Designing a minibinder against an alpha amylase C-terminal domain

A tryptophan on a loop near the start of the target chain offers a broad aromatic ring for a binder to lean on. The target is an alpha amylase C-terminal domain-containing protein from Streptomyces ipomoeae, and the binder has 68 residues and three helices.

Target sequence: WQDGWKCQHAWPEIMRMVAFRNATRGESVANWWDNGGDAIAFGRGSKGYVAINHESSSLSRTYQTSLPAGTYCNVQNNTTVTVNGSGQFTATLGSNTALAIYAGKSSC

Starting binder: HFSSDEILDRLARRAIKYMRENPGSRRTPPPLTYYVEFLRRRASDGEDLDEEVRSKIVLAIIILYLLS

In silico complex, binder last:
């Protein structure tokens, strides 16, 4: 993978997770959730949140985070989500999709 | 004998299971690093992939990246 440009050029969703990890570096896992199967979600302190749906059906949930209230870009599909005053947001993830939001990325 | 897509799917599900059983752990099981290059080559060598297949490949690489 010395020519990371070839992989990055073809798969922007993966490159956006590099930015997520850089933005959340050093933070502990917080606000863990899973369905006991192939869906998981967790935050990185108050800096980011990621949700993964590796199920064959759509998953709609309200997620608990430690993020400040505000708007965030879901960098996996370039839509915005709103975290409310309780640190919660609602999203629907299609089969085999992910969501990633992080502090400092409030617009796509 | 497993196809590349089956290997990818099994690695992703094992990674999910590991993270579910070890929330907060930053360790990656050693065998996963050998498969990251395999998955990366699969992702870059593709013909026009069906969107569902592309989504599975992308998600598996994201899951393995989050473990590391």
């Amino acid at each position: 993978w010395q020519d990371g440009w070839k992989c990055q050029h073809a798969w922007p969703e993966i490159m956006r997770m590099v930015a997520f990890r850089n933005a959340t570096r050093g933070e502990s896992v917080a606000n863990w959730w899973d369905n006991g199967g192939d869906a998981i979600a967790f935050g990185r302190g108050s800096k980011g949140y990621v949700a993964i749906n590796h199920e064959s059906s759509s998953l709609s949930r309200t997620y608990q985070t430690s993020l400040p209230a505000g708007t965030y870009c879901n960098v996996q599909n370039n839509t915005t989500v709103t975290v409310n005053g309780s640190g919660q947001f609602t999203a629907t993830l299609g089969s085999n999709t992910a969501l990633a939001i992080y502090a400092g990325k409030s617009s796509c | 004998h497993f196809s590349s897509d089956e290997i990818l799917d099994r690695l992703a599900r094992r990674a999910i299971k590991y993270m579910r059983e070890n929330p907060g752990s930053r360790r990656t099981p050693p065998p996963l690093t050998y498969y990251v290059e395999f998955l990366r080559r699969r992702a870059s060598d593709g013909e026009d992939l069906d969107e569902e297949v592309r989504s599975k490949i992308v998600l598996a690489i994201i899951i393995l990246y989050l473990l590391s």

That tryptophan is the target's Trp11. The binder's third helix runs past it and across the target's Ile14, Met17, Val18 and Ile52, while its first helix lies against the target's Asp38 and His54. All structures and binding effects here are computed, and only experiments could confirm them. Every substitution is in the binder, and each mutant is built on and compared with the incumbent, the best design so far.

In the first helix, binder Arg13 lies against target His54 and forms a salt bridge with Asp38. At the chain's end, binder Ser68 hydrogen-bonds through its backbone to target Arg21. How would you characterise binding after arginine 13 to tyrosine and serine 68 to aspartate?

Result: Predicted binding is greatly impaired. No reliable binding arrangement emerges. Tyrosine cannot make the salt bridge, a plausible cost, but either substitution could be responsible.

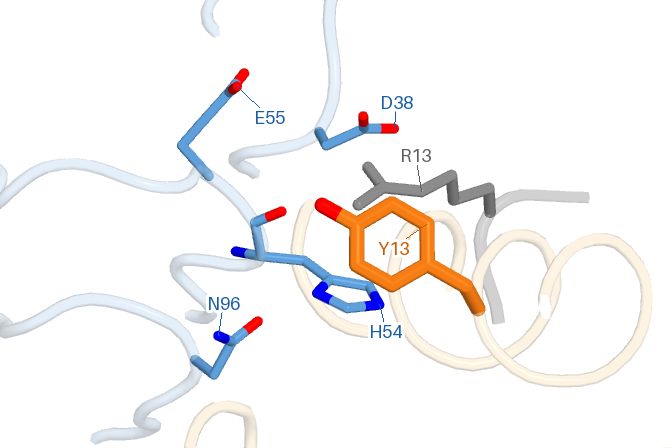
Arginine 13 to tyrosine, overlaid near target Asp38, His54, Glu55 and Asn96, with the old side chain gray, the new one orange and target residues blue. Dashes in these pictures mark polar contacts in a single prediction; only those that persist from model to model count as bonds in the text.

Binder Lys56, in the third helix, rests on target Asn96. Suppose we make lysine 56 to glutamate. Does the binder become poorer?

Result: Yes, it is predicted to be poorer. The model cannot place it with confidence. A shorter side chain of opposite charge may suit this spot less well.

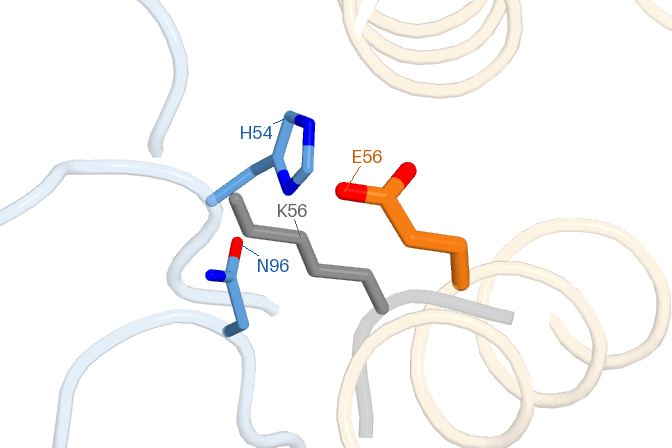
Lysine 56 to glutamate, with target His54 and Asn96.

Binder Asp9, in the first helix, hydrogen-bonds to target His54. Is aspartate 9 to threonine tolerated without loss of affinity?

Result: No, predicted affinity is lost. The binder's placement becomes uncertain. A carboxylate may be a better partner for histidine than threonine's short, neutral side chain.

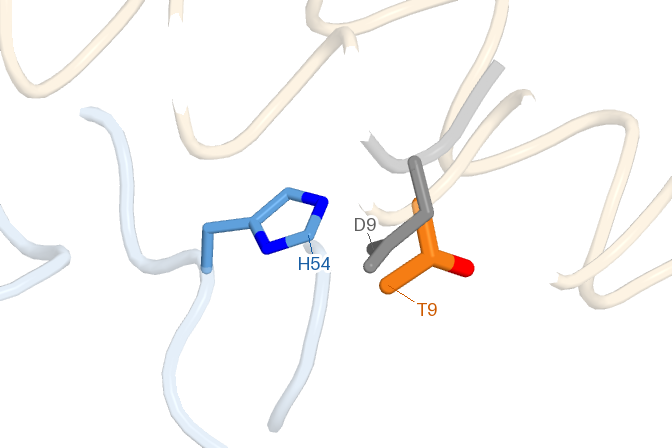
Aspartate 9 to threonine, with target His54.

Binder Arg40, in the second helix, touches target Trp1, and binder Ile61, in the third, touches target Ile14. Are arginine 40 to tyrosine and isoleucine 61 to methionine bad news for binding?

Result: No, good news: predicted binding rises, and this mutant becomes the incumbent. Tyr40 meets target Trp11 and Ile14 and hydrogen-bonds to the Trp11 backbone, while Met61 stays on Ile14. An aromatic ring may suit this nonpolar patch, though the pair shares the credit.

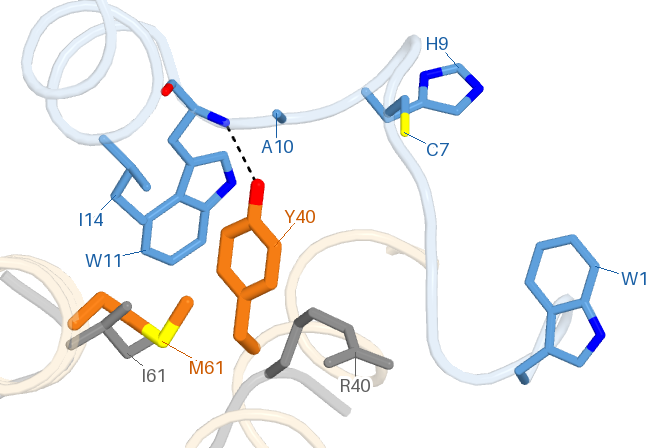
Arginine 40 to tyrosine and isoleucine 61 to methionine, with target Trp1, Trp11 and Ile14.

Two binder loop residues come next: Arg26 sits near the like charges of target Arg21 and Arg44, and Leu49 leans on target Trp11. What happens with arginine 26 to tryptophan and leucine 49 to alanine?

Result: Predicted binding is impaired. Trp26 reaches target Val29, Trp32 and Phe42, but Ala49 makes no lasting contact and binder Tyr40 loses its hydrogen bond. The losses around target Trp11 may outweigh the relief of charge repulsion.

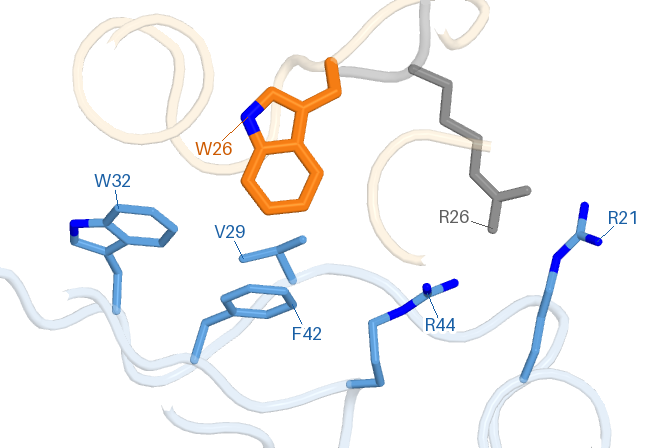
Arginine 26 to tryptophan, with target Arg21, Val29, Trp32, Phe42 and Arg44.

Binder Asp9 now rests on target His54, and binder Arg26 remains near the target's arginines. Binder Arg20, in the first helix, touches target Asp34 and Gly36 and hydrogen-bonds to the Gly37 backbone. Would aspartate 9 to arginine, arginine 20 to isoleucine and arginine 26 to tyrosine make a poorer binder?

Result: Yes, a much poorer one by prediction. No dependable complex appears. Isoleucine's side chain cannot donate a hydrogen bond and the aspartate is gone, so there are several possible causes.

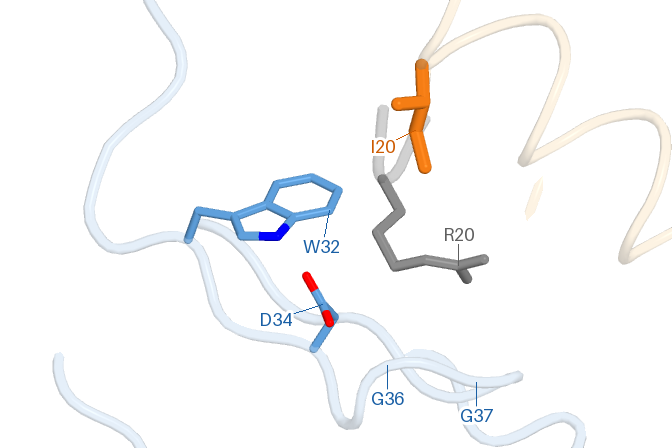
Arginine 20 to isoleucine, overlaid near target Trp32, Asp34, Gly36 and Gly37.

Binder Tyr65, late in the third helix, covers target Met17, Val18 and Arg21, and its backbone hydrogen-bonds to Arg21. Is tyrosine 65 to leucine tolerated?

Result: Yes, with predicted affinity about unchanged, and the incumbent stays. Leu65 keeps target Met17 and Val18 but releases Arg21, while binder Leu66 gains target Phe20 and a backbone hydrogen bond to Arg44. A nonpolar side chain seems sufficient here.

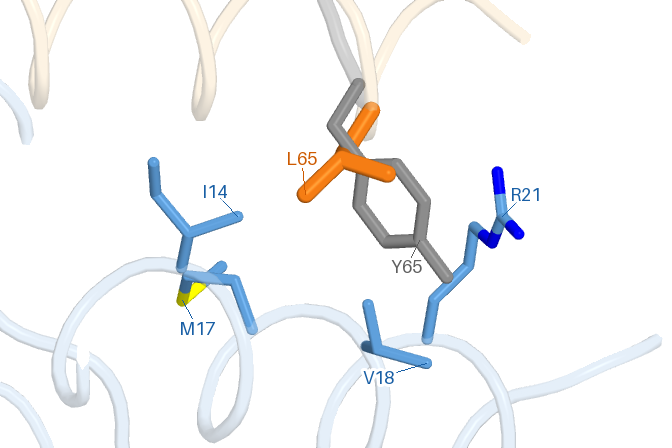
Tyrosine 65 to leucine, with target Ile14, Met17, Val18 and Arg21.

Binder Tyr40, Arg54 and Val58 all touch target Trp11. The latter two, in the third helix, also meet target Glu13, with Arg54 forming a salt bridge. Binder Asp45, in the second helix, has no regular partner. Is it bad news to combine tyrosine 40 to phenylalanine, aspartate 45 to glutamine, arginine 54 to lysine and valine 58 to isoleucine?

Result: Yes, predicted binding suffers. The binder sits differently, with Phe40 on target Trp5, Lys54 on target Asn96, and Gln45 and Ile58 free of stable contact. Losing the hold on target Trp11 and Glu13 probably matters, but no single substitution can be blamed.

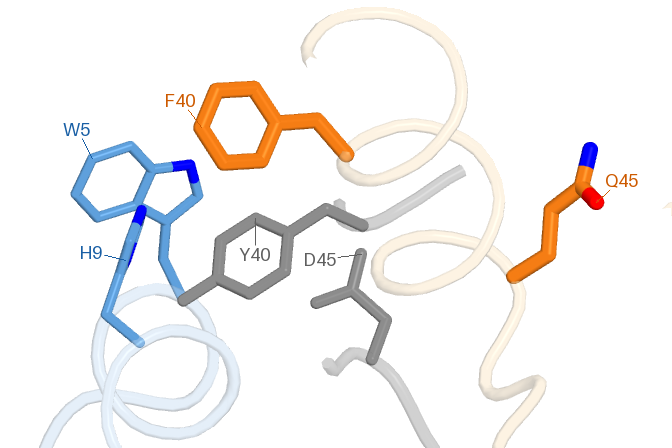
Tyrosine 40 to phenylalanine and aspartate 45 to glutamine, overlaid near target Trp5 and His9.

Binder Leu59, in the third helix, nestles among target Ile52, His54, Asn96, Thr97 and Ala98. Binder Asp9, Arg13 and Ser68 meet target His54, Asp38 and Arg21, respectively. What follows from aspartate 9 to glycine, arginine 13 to lysine, leucine 59 to alanine and serine 68 to arginine?

Result: Predicted binding is severely impaired. The binder shifts, Ala59 loses hold of the target, and binder Tyr40 leaves target Trp11 and Ile14. Gly9 and Arg68 only graze their partners, although Lys13 forms a salt bridge with target Asp38. Emptying the leucine's niche is a likely contributor.

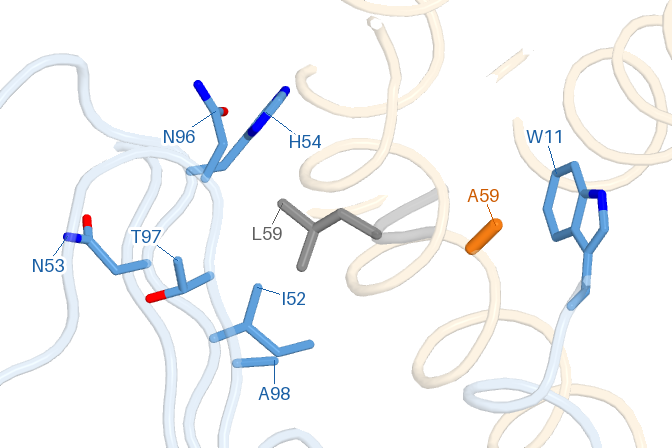
Leucine 59 to alanine, with target Ile52, His54, Asn96, Thr97 and Ala98.

Binder Ala43, in the second helix, touches target Trp11, binder Asp48 in the next loop has no lasting contact, and binder Tyr65 and Ser68 both engage target Arg21. Suppose we make alanine 43 to valine, aspartate 48 to asparagine, tyrosine 65 to leucine and serine 68 to glutamine. Is the binder poorer?

Result: No, it is predicted to be about as good, and the incumbent stays. Val43 keeps target Trp11, Asn48 remains free, Leu65 touches target Val18, and both Gln68 and the Leu65 backbone hydrogen-bond to target Arg21. The new residues appear to do much the same jobs.

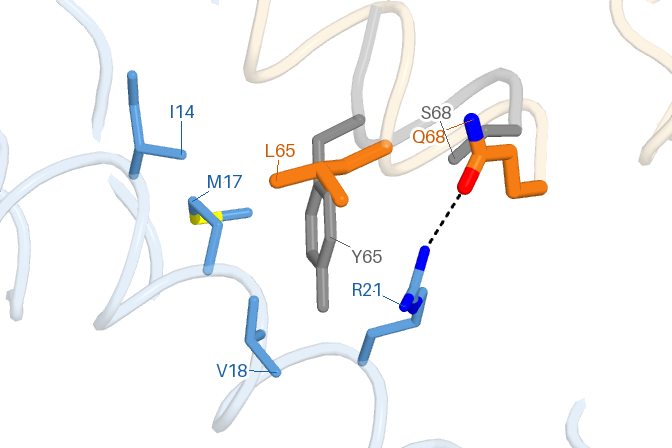
Tyrosine 65 to leucine and serine 68 to glutamine, with target Ile14, Met17, Val18 and Arg21.

Binder Ala12, in the first helix, touches target His54. Is alanine 12 to isoleucine tolerated?

Result: Yes, and predicted affinity even improves, giving a new incumbent. Ile12 also lies on target His54, and its larger nonpolar surface probably covers the ring better. Binder Arg20 gains target Ile40. Binder Tyr40 loses its hydrogen bond, so that bond appears dispensable.

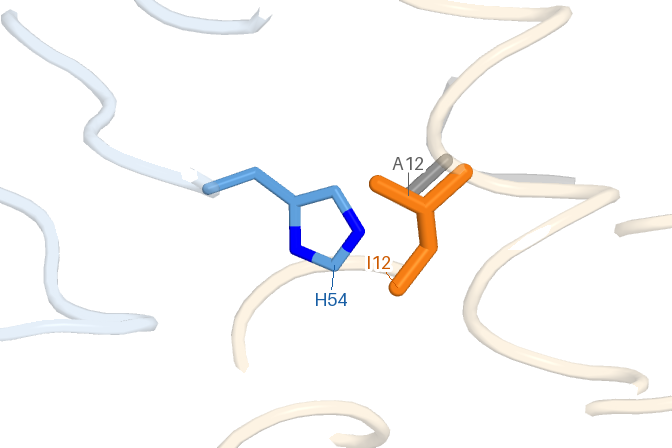
Alanine 12 to isoleucine, with target His54.

Binder Ile57, in the third helix, lies on target Trp11. Does isoleucine 57 to glutamate spell trouble?

Result: Yes, predicted binding suffers badly. Glu57 still touches target Trp11, but binder Ile16 leaves target His54, and binder Arg20 slips from target Gly37 and Ile40. A negative charge against the ring, in a region that includes target Glu13, may unsettle the wider interface.

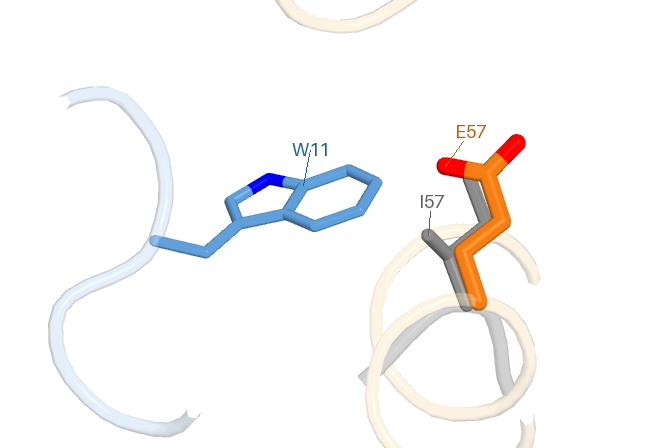
Isoleucine 57 to glutamate, with target Trp11.

Binder Glu37, in the second helix, has no stable partner. In the third, binder Ser55 grazes target Asn96, and binder Tyr65 now touches target Trp1, Val18 and Arg21. How would you characterise glutamate 37 to arginine, serine 55 to lysine and tyrosine 65 to leucine together?

Result: Predicted binding improves, and this mutant takes over as incumbent. Arg37 stays free, Lys55 settles on target Asn96, and Leu65 covers target Trp1, Met17 and Val18. Since the leucine alone was neutral in an earlier design, lysine's reach or the added positive charge may be helping.

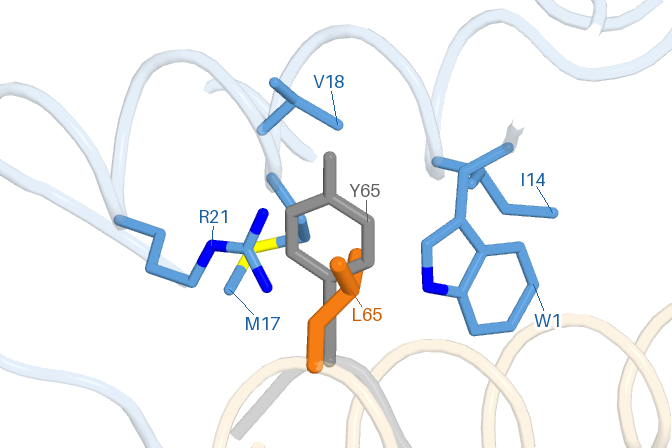
Tyrosine 65 to leucine, with target Trp1, Ile14, Met17, Val18 and Arg21.

Binder Met61 lies against target Trp1 and Ile14. Would methionine 61 to isoleucine, restoring the original residue, make a poorer binder?

Result: No, predicted binding is about the same, and the incumbent is kept. Ile61 has the same partners, so either nonpolar side chain seems to serve.

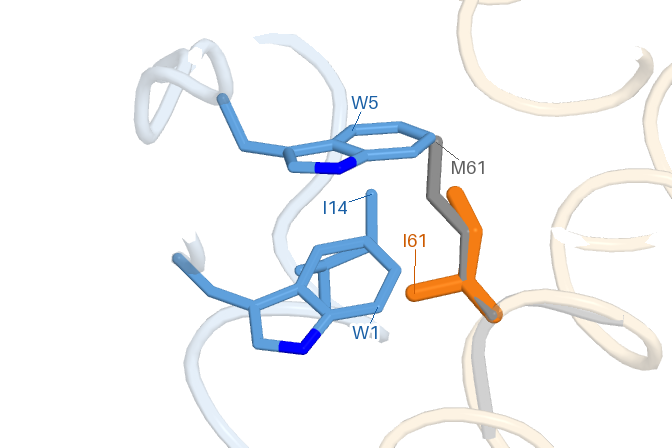
Methionine 61 to isoleucine, with target Trp1, Trp5 and Ile14.

Binder Arg20 hydrogen-bonds to target Gly37, and binder Leu59 fills its niche by target Ile52. Binder Ile57 and Leu64, also in the third helix, touch target Trp11 and Trp1, respectively. Does affinity survive arginine 20 to methionine, isoleucine 57 to leucine, leucine 59 to histidine and leucine 64 to valine?

Result: No, predicted affinity falls. Leu57 keeps target Trp11, but Met20 loses the hydrogen bond and Val64 loses contact. His59 hydrogen-bonds to target His54 while giving up Thr97 and Ala98. The new polar contact apparently cannot repay the combined losses.

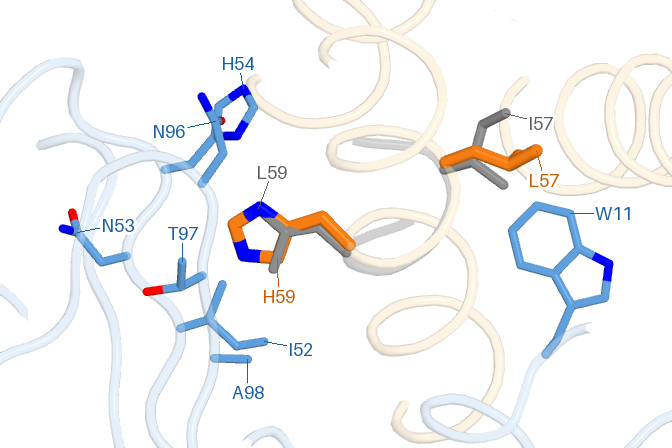
Leucine 59 to histidine and isoleucine 57 to leucine, with target Trp11, Ile52, His54, Asn96, Thr97 and Ala98.

Binder Tyr40 now touches target Cys7 and Trp11. In the third helix, binder Val53 has no regular partner, Val58 meets target Trp11 and Glu13, and Met61 meets target Trp1 and Ile14. Are tyrosine 40 to valine, valine 53 to methionine, valine 58 to isoleucine and methionine 61 to isoleucine bad news?

Result: No, predicted binding rises, and this mutant becomes the incumbent. Val40 touches target Trp1, Met53 stays free, Ile61 keeps the same partners, and Ile58 extends to target Ile14. That fuller packing may help, but Ile58 also appeared in a poorer mutant, so any benefit seems to depend on its company.

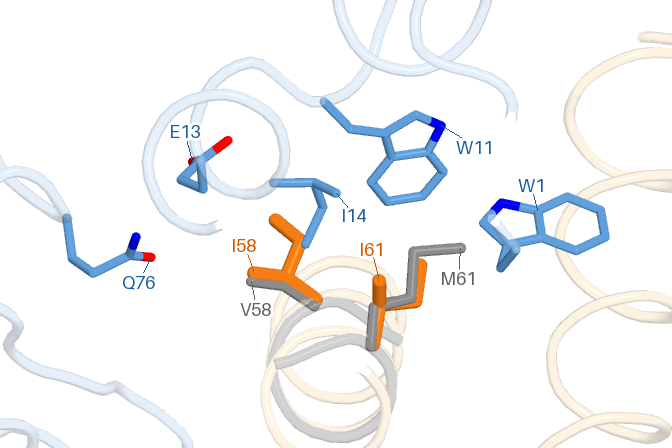
Valine 58 to isoleucine and methionine 61 to isoleucine, with target Trp1, Trp11, Glu13 and Ile14.

This is the best design overall, with a confidently modelled interface and predicted binding far better than at the start. It carries Ile12, Arg37, Val40, Met53, Lys55, Ile58 and Leu65, with position 61 back to isoleucine.

Final binder: HFSSDEILDRLIRRAIKYMRENPGSRRTPPPLTYYVRFLVRRASDGEDLDEEMRKKIILAIIILLLLS

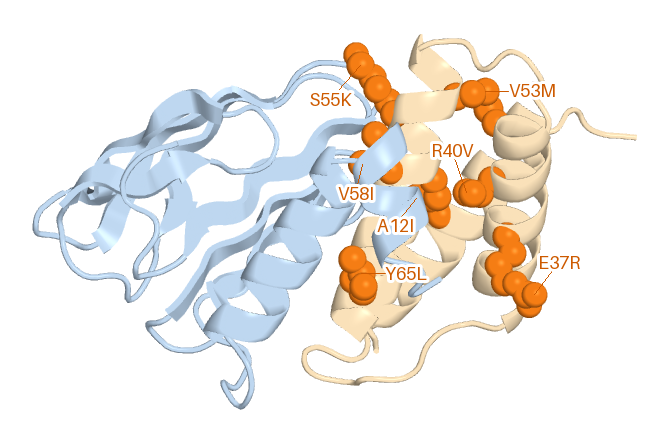
The final complex, with the target pale blue, the binder pale orange and side chains that differ from the start as orange spheres.

What, then, does this target want? The predictions favor nonpolar binder residues at 49, 57 and 58 around target Trp11, at 61 and 65 over target Ile14, Met17 and Val18, and leucine at 59 beside target Ile52. They favor isoleucine at binder position 12 against target His54, a gain shown by a lone substitution. Among the binder's polar residues, they support keeping Asp9 near target His54 and Lys56 on target Asn96. Less directly, they support binder Arg13 by target Asp38, Arg20 at the target's Gly37 backbone and Arg54 paired with target Glu13.

Binder positions 40, 61 and 65 allow some variety. The predictions argue against glutamate at 56 or 57 and threonine at 9, and, on the evidence of combined mutants only, against shrinking Leu49 or Leu59 or making Leu59 polar.